Biochemist: We have a nanobody designed against a DUF2783 domain-containing protein.

Target: MPRATRNLRKTLDAVAENNETAAFDLMRAVEKLSDEVLRQRLLNTIHRLNQDAHELREARDAVERVSVKLA

Starting design: EVQLVESGGGLVQPGRSLTLSCAASGFTVSGARMGWYRQAPGKQRELVAAILFDFTKYADSVKGRFTISRDNAKNSIYLQMNSLRPEDTALYYCAALSLERLGYKYWGQGTQVTVSS

In silico complex, binder last:
């Protein structure tokens, strides 16, 4: 697997993990909030972070499939 | 009404395995941060393992030995506990912060795990 392709897959993986860690940490903040409107806004952000992590991982997997096919 | 019901605790010898189950009702486990906590006598309750979406997190003391998992069809989570040690002895709780319930935290009643010869 070319070095640039491996580096790209690693970057996509790292950003996806960062999104998941952020979502996990934001859930701790939600736990401590009494403001229900702010809780809902943070929950919406948490959902988006998860969607983005999923999309990043699908891109990573697509890069892997292309790299294998071209090899 | 939210309910979390733990099961699978018991008395086991050191080095053996146990699987804990937590059945949820009133919310969807895939839309919650689910976790296993434990509390030994005289100690503070501590996080053992948690799962949110596809992300899992473990306490350092259980990494490599315990595995959290989720079965969306059964609306349940599990804790596979391998290589059990006497210091794993505790009351184990299932907990949830449900996104569809504004992220409020809910607790189960707990299931006792005792690791002893």
């Amino acid at each position: 697997m070319p070095r640039a392709t491996r580096n790209l897959r690693k970057t996509l993986d790292a950003v996806a993990e960062n999104n998941e860690t952020a979502a996990f940490d934001l859930m701790r903040a939600v736990e401590k909030l009494s403001d229900e409107v702010l809780r809902q806004r943070l929950l919406n952000t948490i959902h988006r972070l998860n969607q983005d992590a999923h999309e990043l991982r699908e891109a990573r997997d697509a890069v892997e499939r292309v790299s294998v096919k071209l090899a | 009404e939210v309910q979390l019901v733990e099961s699978g605790g018991g008395l086991v010898q050191p080095g053996r395995s146990l699987t804990l189950s937590c059945a949820a009702s009133g919310f969807t486990v895939s839309g919650a941060r689910m976790g296993w906590y434990r509390q030994a006598p005289g100690k503070q309750r501590e996080l053992v393992a948690a799962i949110l979406f596809d992300f899992t997190k473990y306490a350092d003391s259980v990494k490599g030995r315990f595995t959290i998992s989720r079965d969306n069809a059964k609306n349940s989570i599990y804790l596979q506990m391998n290589s059990l040690r006497p210091e794993d002895t505790a009351l184990y709780y299932c907990a949830a912060l449900s996104l569809e319930r504004l992220g409020y935290k809910y607790w189960g009643q707990g299931t006792q795990v005792t690791v002893s010869s």

How does it sit?

Structural biologist: All the structures here are modelled, so every effect on binding is a prediction, not a measurement. Numbering is sequential along each chain. The nanobody lies against the target's helices, with its CDR2 gathered around target Phe24 and its CDR3 covering target Met27 and reaching Arg39. Binder Arg33, in CDR1, and Lys105, in CDR3, both form salt bridges with target Glu31.

Biochemist: In CDR2, Phe53 touches target Ile46 and Asn50, and Phe55 touches target Glu20 and Phe24. What's the verdict on threonine in place of Phe53, tyrosine in place of Phe55 and asparagine in place of Lys105?

Structural biologist: Unfavourable, with much weaker predicted binding. No reliable pose emerges. Losing a ring and a salt bridge may both matter, but the swaps can't be separated.

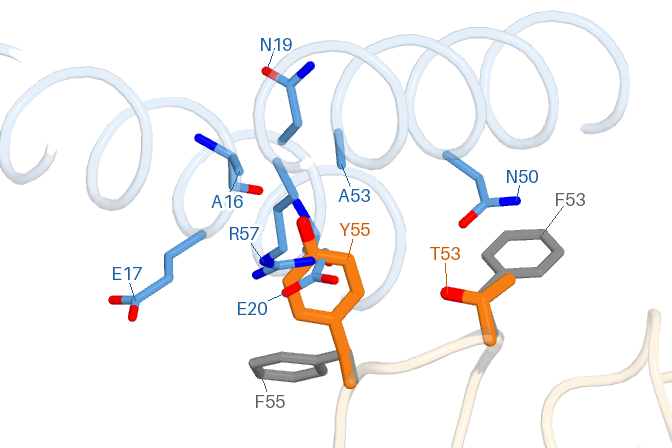
Tyr55 and Thr53 with target Glu20 and Asn50, showing old side chains in gray, new ones in orange and target residues in blue. Here and below, any dashes link polar atoms that lie close in one sampled model; a bond that most other predictions lack is treated as absent in the text.

Biochemist: Up, down, or flat: binding with just arginine in place of Lys105, the partner of target Glu31?

Structural biologist: Far down, in the prediction, and the nanobody's placement becomes uncertain. The charge is preserved, so arginine's bulkier tip may suit these particular surroundings poorly.

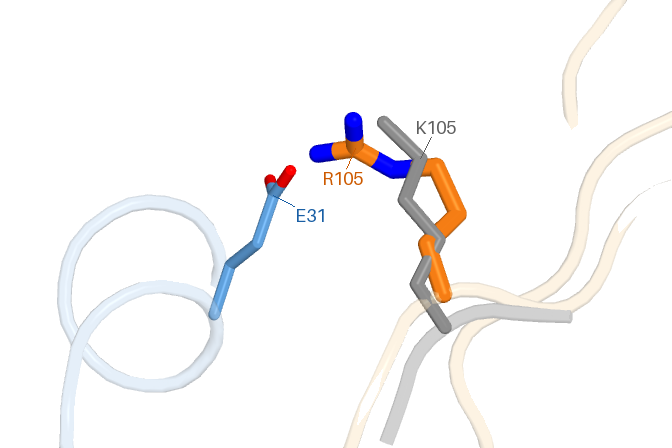
Arginine in place of Lys105, with target Glu31.

Biochemist: In CDR3, Leu102 rests on target Glu36 and Gln40, and both it and Gly103 make backbone hydrogen bonds to target Arg39. Do tryptophan in place of Leu102, histidine in place of Gly103 and asparagine in place of Phe55 improve recognition?

Structural biologist: No, predicted recognition worsens sharply. There's no dependable pose, but larger residues could crowd the loop, and asparagine gives up hydrophobic surface.

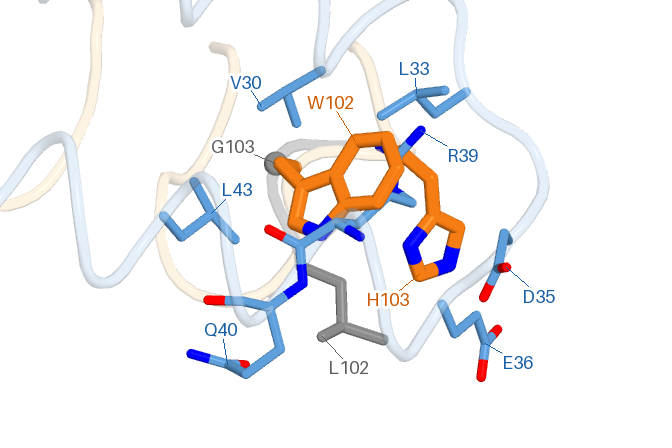
Trp102 and His103, with target Glu36, Arg39 and Gln40.

Biochemist: Lys57, in CDR2, lies against target Phe24. Does arginine in its place enhance binding?

Structural biologist: No, it greatly reduces predicted binding. The complex is too uncertain to show why such a conservative swap costs so much.

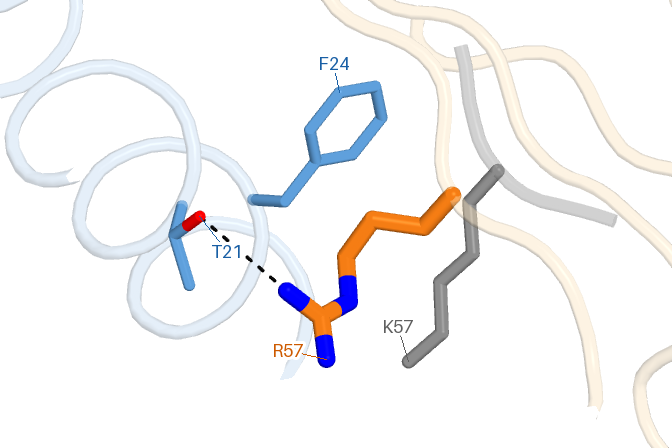
Arginine in place of Lys57, with target Thr21 and Phe24.

Biochemist: Leu99, in CDR3, touches target Met27 and Leu43. What's the verdict on valine in its place, with leucine in place of Phe53 and isoleucine in place of Phe55?

Structural biologist: Unfavourable: computed binding is far weaker, with no settled arrangement. All three stay hydrophobic, so reach and shape probably count too.

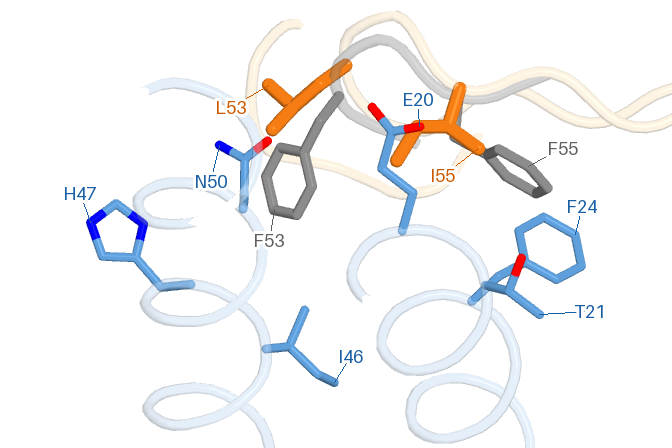
Leu53 and Ile55, with target Phe24, Ile46 and Asn50.

Biochemist: Up, down, or flat when only those CDR2 rings change, with isoleucine in place of Phe53 and methionine in place of Phe55?

Structural biologist: Steeply down, as modelled. No new contacts can be trusted, though branched isoleucine may fit poorly against target Ile46.

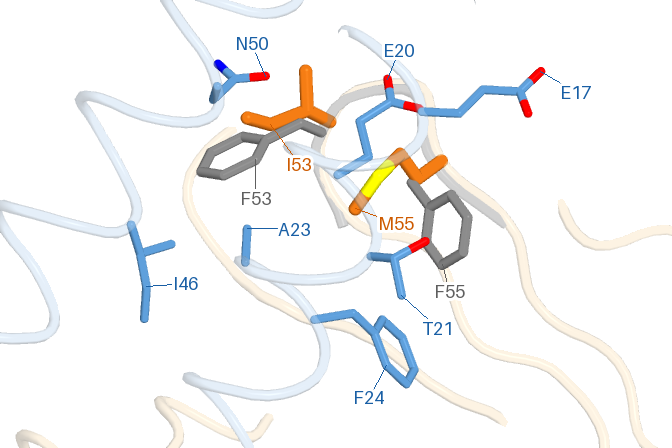
Met55 and Ile53, with target Glu20, Phe24 and Ile46.

Biochemist: Back beside target Arg39, do tryptophan in place of Leu102 and aspartate in place of Gly103 improve recognition?

Structural biologist: No, it's predicted to be much worse, and no clear pose forms. The pair may distort the backbone that holds Arg39. The start remains our working design.

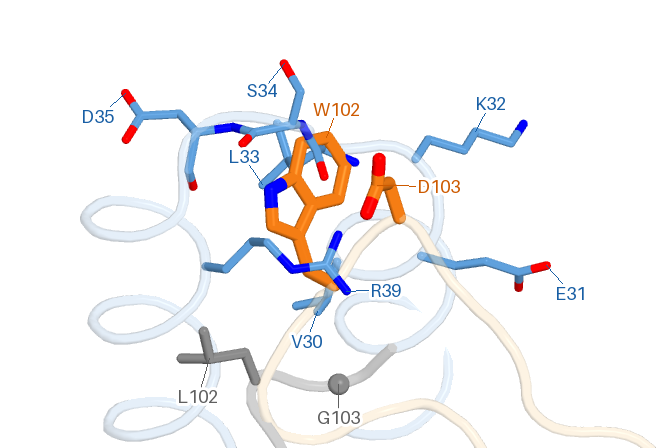
Trp102 and Asp103, with target Ser34, Asp35 and Arg39.

Biochemist: Binder Arg33 touches target Phe24 and Met27 as well as Glu31. Does a variant with glutamate in place of Arg33, methionine in place of Phe55 and arginine in place of Lys105 enhance binding?

Structural biologist: Yes, it greatly enhances predicted binding and becomes the working design. Glu33 still touches target Phe24 and now forms a salt bridge with Arg28. Met55 lies along target Glu20, Thr21 and Phe24, while Leu99 gains target His47. Arg105 bridges to target Glu31 but sits near the positive Arg28.

The swaps at 55 and 105 both appeared in losing variants, which suggests the charge reversal is important, perhaps by offsetting that repulsion. No variant isolates it, though.

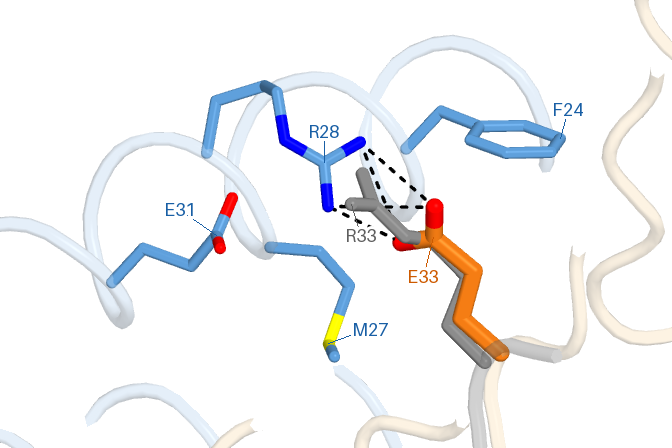
Glutamate in place of Arg33, with target Phe24, Met27, Arg28 and Glu31.

Biochemist: Leu99 now meets target Met27, Leu43 and His47, and Phe53 still meets target Ile46 and Asn50. Up, down, or flat with glutamine in place of Leu99 and leucine in place of Phe53?

Structural biologist: Predicted binding goes far down. The nanobody shifts: Gln99 hydrogen-bonds to the backbone of target Leu43, Leu53 keeps only target Asn50, and Glu33 loses its salt bridge. A polar amide may be a poor match for the hydrophobic patch around Met27.

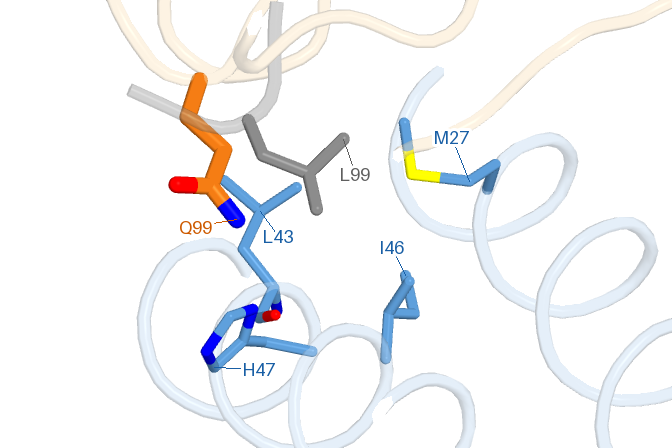
Glutamine in place of Leu99, with target Met27, Leu43 and His47.

Biochemist: Ile51, in CDR2, only grazes target Phe24. What's the verdict on tyrosine in its place, with histidine in place of Phe53 and threonine in place of Gly103?

Structural biologist: Neutral. Expected binding is about the same, so the working design stays. The pose differs, however. Tyr51 has no consistent partner, His53 meets target His54, and Thr103 touches target Leu43 and hydrogen-bonds to Gln40 and Asn44. The new contacts may simply balance those lost.

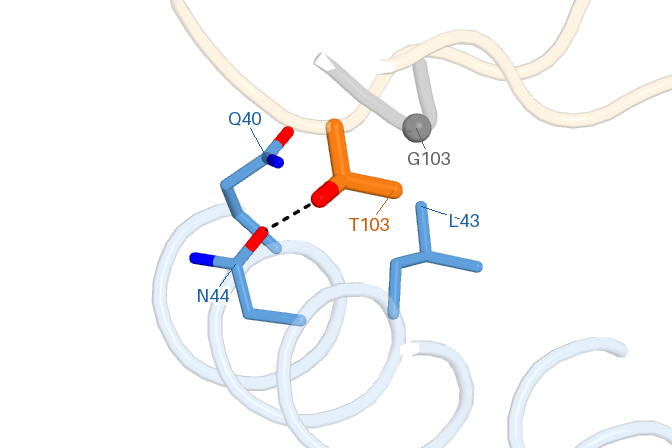
Threonine in place of Gly103, with target Gln40, Leu43 and Asn44.

Biochemist: Tyr104, in CDR3, hydrogen-bonds to target Glu36 and leans on Arg39. Up, down, or flat with proline in its place?

Structural biologist: Up, by prediction, and this becomes the working design. Proline makes no lasting target contact. Binder Leu52 trades target Ala23 for Met27, Met55 picks up Ala23, and Asp54 gains a backbone hydrogen bond to target Asn50. Meanwhile Leu99 leaves target His47, and Leu102 loses its bond to Arg39. Proline may stiffen CDR3 in a shape that seats CDR2 better.

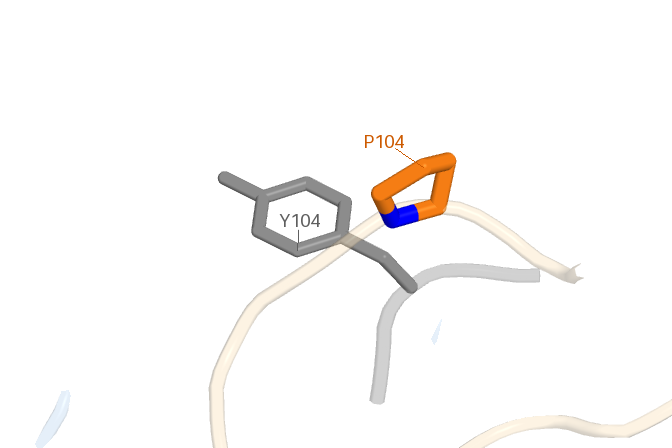
Proline in place of Tyr104.

Biochemist: Phe53 now touches target Ile46, His47 and Asn50, and Lys57 remains on target Phe24. Do histidine in place of Phe53 and isoleucine in place of Lys57 improve recognition?

Structural biologist: No, modelled recognition is far worse. The nanobody sits differently, with His53 hydrogen-bonding to target His47 and touching Asn50, and Ile57 on target Met27 and Glu31. Lysine's long chain against Phe24 may have helped set the orientation.

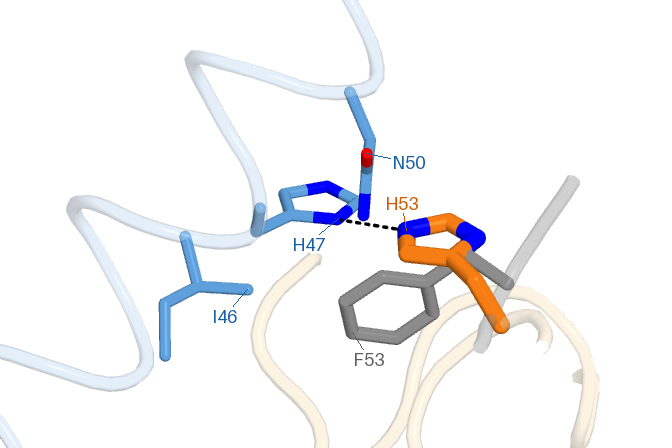
Histidine in place of Phe53, with target Ile46, His47 and Asn50.

Biochemist: Leu99 retains target Met27. Does a variant with tryptophan in place of Leu99 and aspartate in place of Phe53 enhance binding?

Structural biologist: No, it sharply reduces expected binding and leaves no convincing pose. A charge beside target Ile46, or excess bulk at Met27, could be responsible.

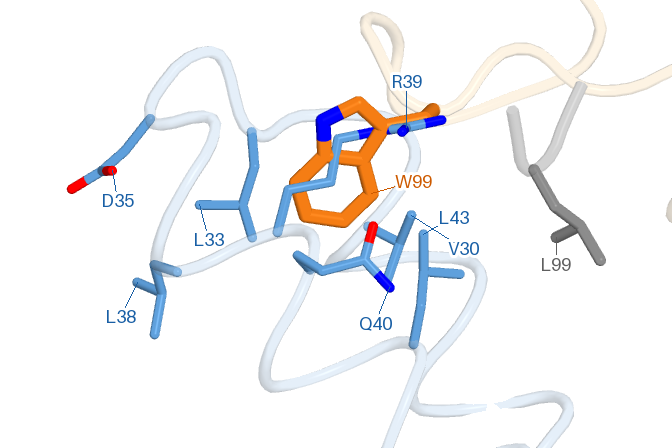
Tryptophan in place of Leu99, with target Val30, Arg39 and Leu43.

Biochemist: Ser98, in CDR3, makes a backbone hydrogen bond to target Arg39. What's the verdict on aspartate in its place, with valine in place of Ile51 and methionine in place of Lys57, both near target Phe24?

Structural biologist: Unfavourable, with far weaker computed binding. The placement is unresolved, so contacts can't explain it, though once again a losing variant lacks Lys57.

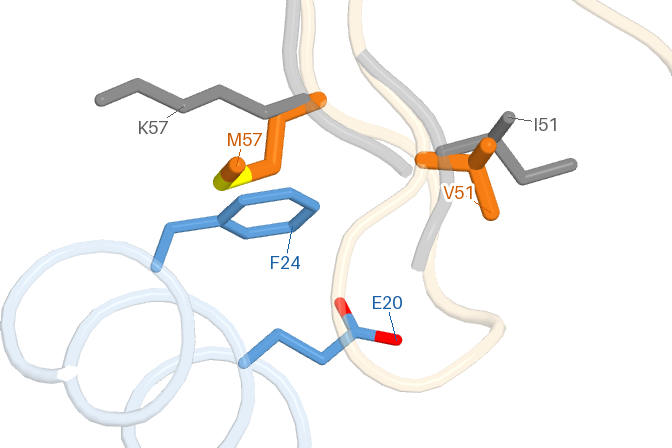
Met57 and Val51, with target Glu20 and Phe24.

Biochemist: Phe53 and Asp54 both meet target Asn50. Up, down, or flat with leucine in place of Phe53 and glutamate in place of Asp54?

Structural biologist: Up, as predicted binding goes, and both swaps join the working design. Leu53 touches target His47 and Asn50. Glu54 keeps the backbone bond and adds a hydrogen bond to target His54, while Leu52 gains target Ala23 and Ile46. Glutamate's extra reach plausibly helps, although the swaps came together.

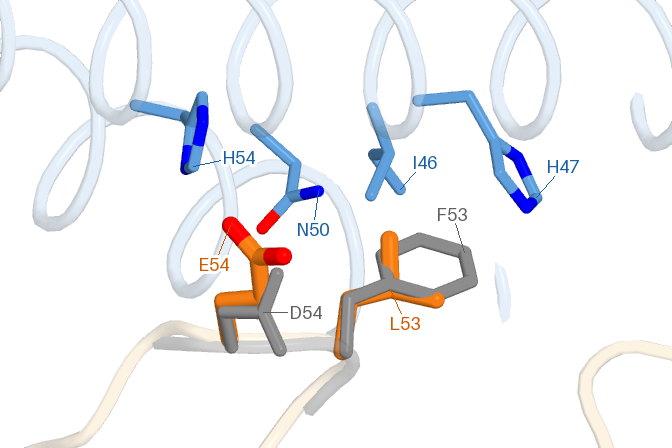
Leu53 and Glu54, with target Ile46, His47, Asn50 and His54.

Biochemist: Arg101, in CDR3, makes a backbone hydrogen bond to target Arg39. Does asparagine in its place improve recognition?

Structural biologist: No, predicted recognition is essentially unaffected, and Arg101 stays. Asparagine makes the same backbone bond, so the side chain probably matters little.

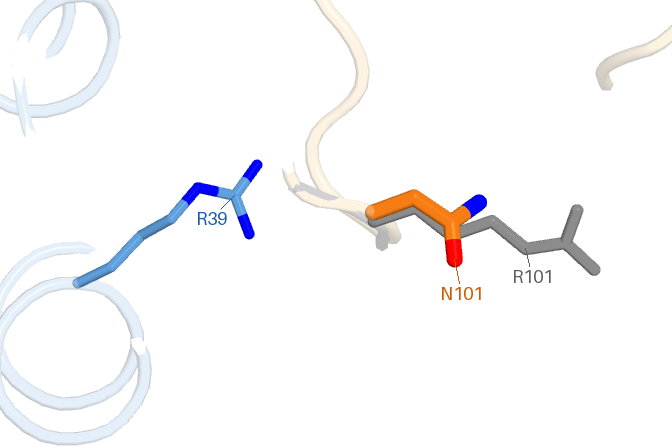
Asparagine in place of Arg101, with target Arg39.

Biochemist: Which variant ranks highest overall?

Structural biologist: The one carrying Glu33, Leu53, Glu54, Met55, Pro104 and Arg105. Its interface is confidently modelled, and its predicted binding is far better than the start's.

Its sequence: EVQLVESGGGLVQPGRSLTLSCAASGFTVSGAEMGWYRQAPGKQRELVAAILLEMTKYADSVKGRFTISRDNAKNSIYLQMNSLRPEDTALYYCAALSLERLGPRYWGQGTQVTVSS

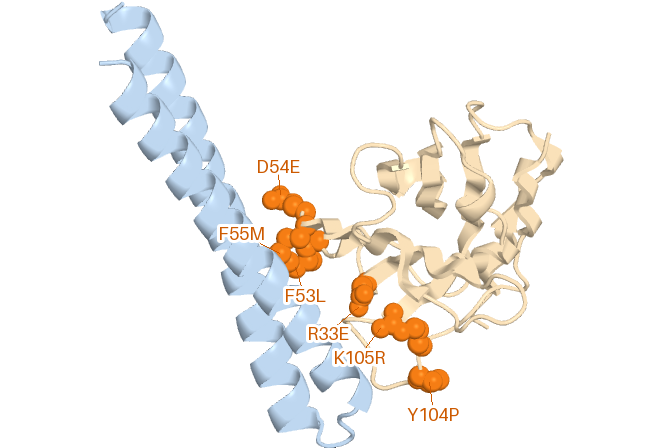
The final complex, with the target pale blue, the binder pale orange and side chains that differ from the start as orange spheres.

Biochemist: So what does this target want from a binder?

Structural biologist: The predictions favour hydrophobic cover over target Phe24 and Met27, supplied by binder Ala50, Leu52, Met55, Leu97, Leu99 and the long chain of Lys57. Around that core, they favour an acid at binder position 33 for target Arg28, a base at 105 for target Glu31, and a hydrophobic residue at 53 beside a glutamate that reaches target His54. In CDR3, they favour proline at 104 and a backbone placed to hydrogen-bond with target Arg39.

They argue against replacing Lys57 or Leu99, or putting tryptophan at 102, though most of that evidence comes from combined swaps. Context matters too: Arg105 is predicted to be very costly alone, yet it belongs to the best design.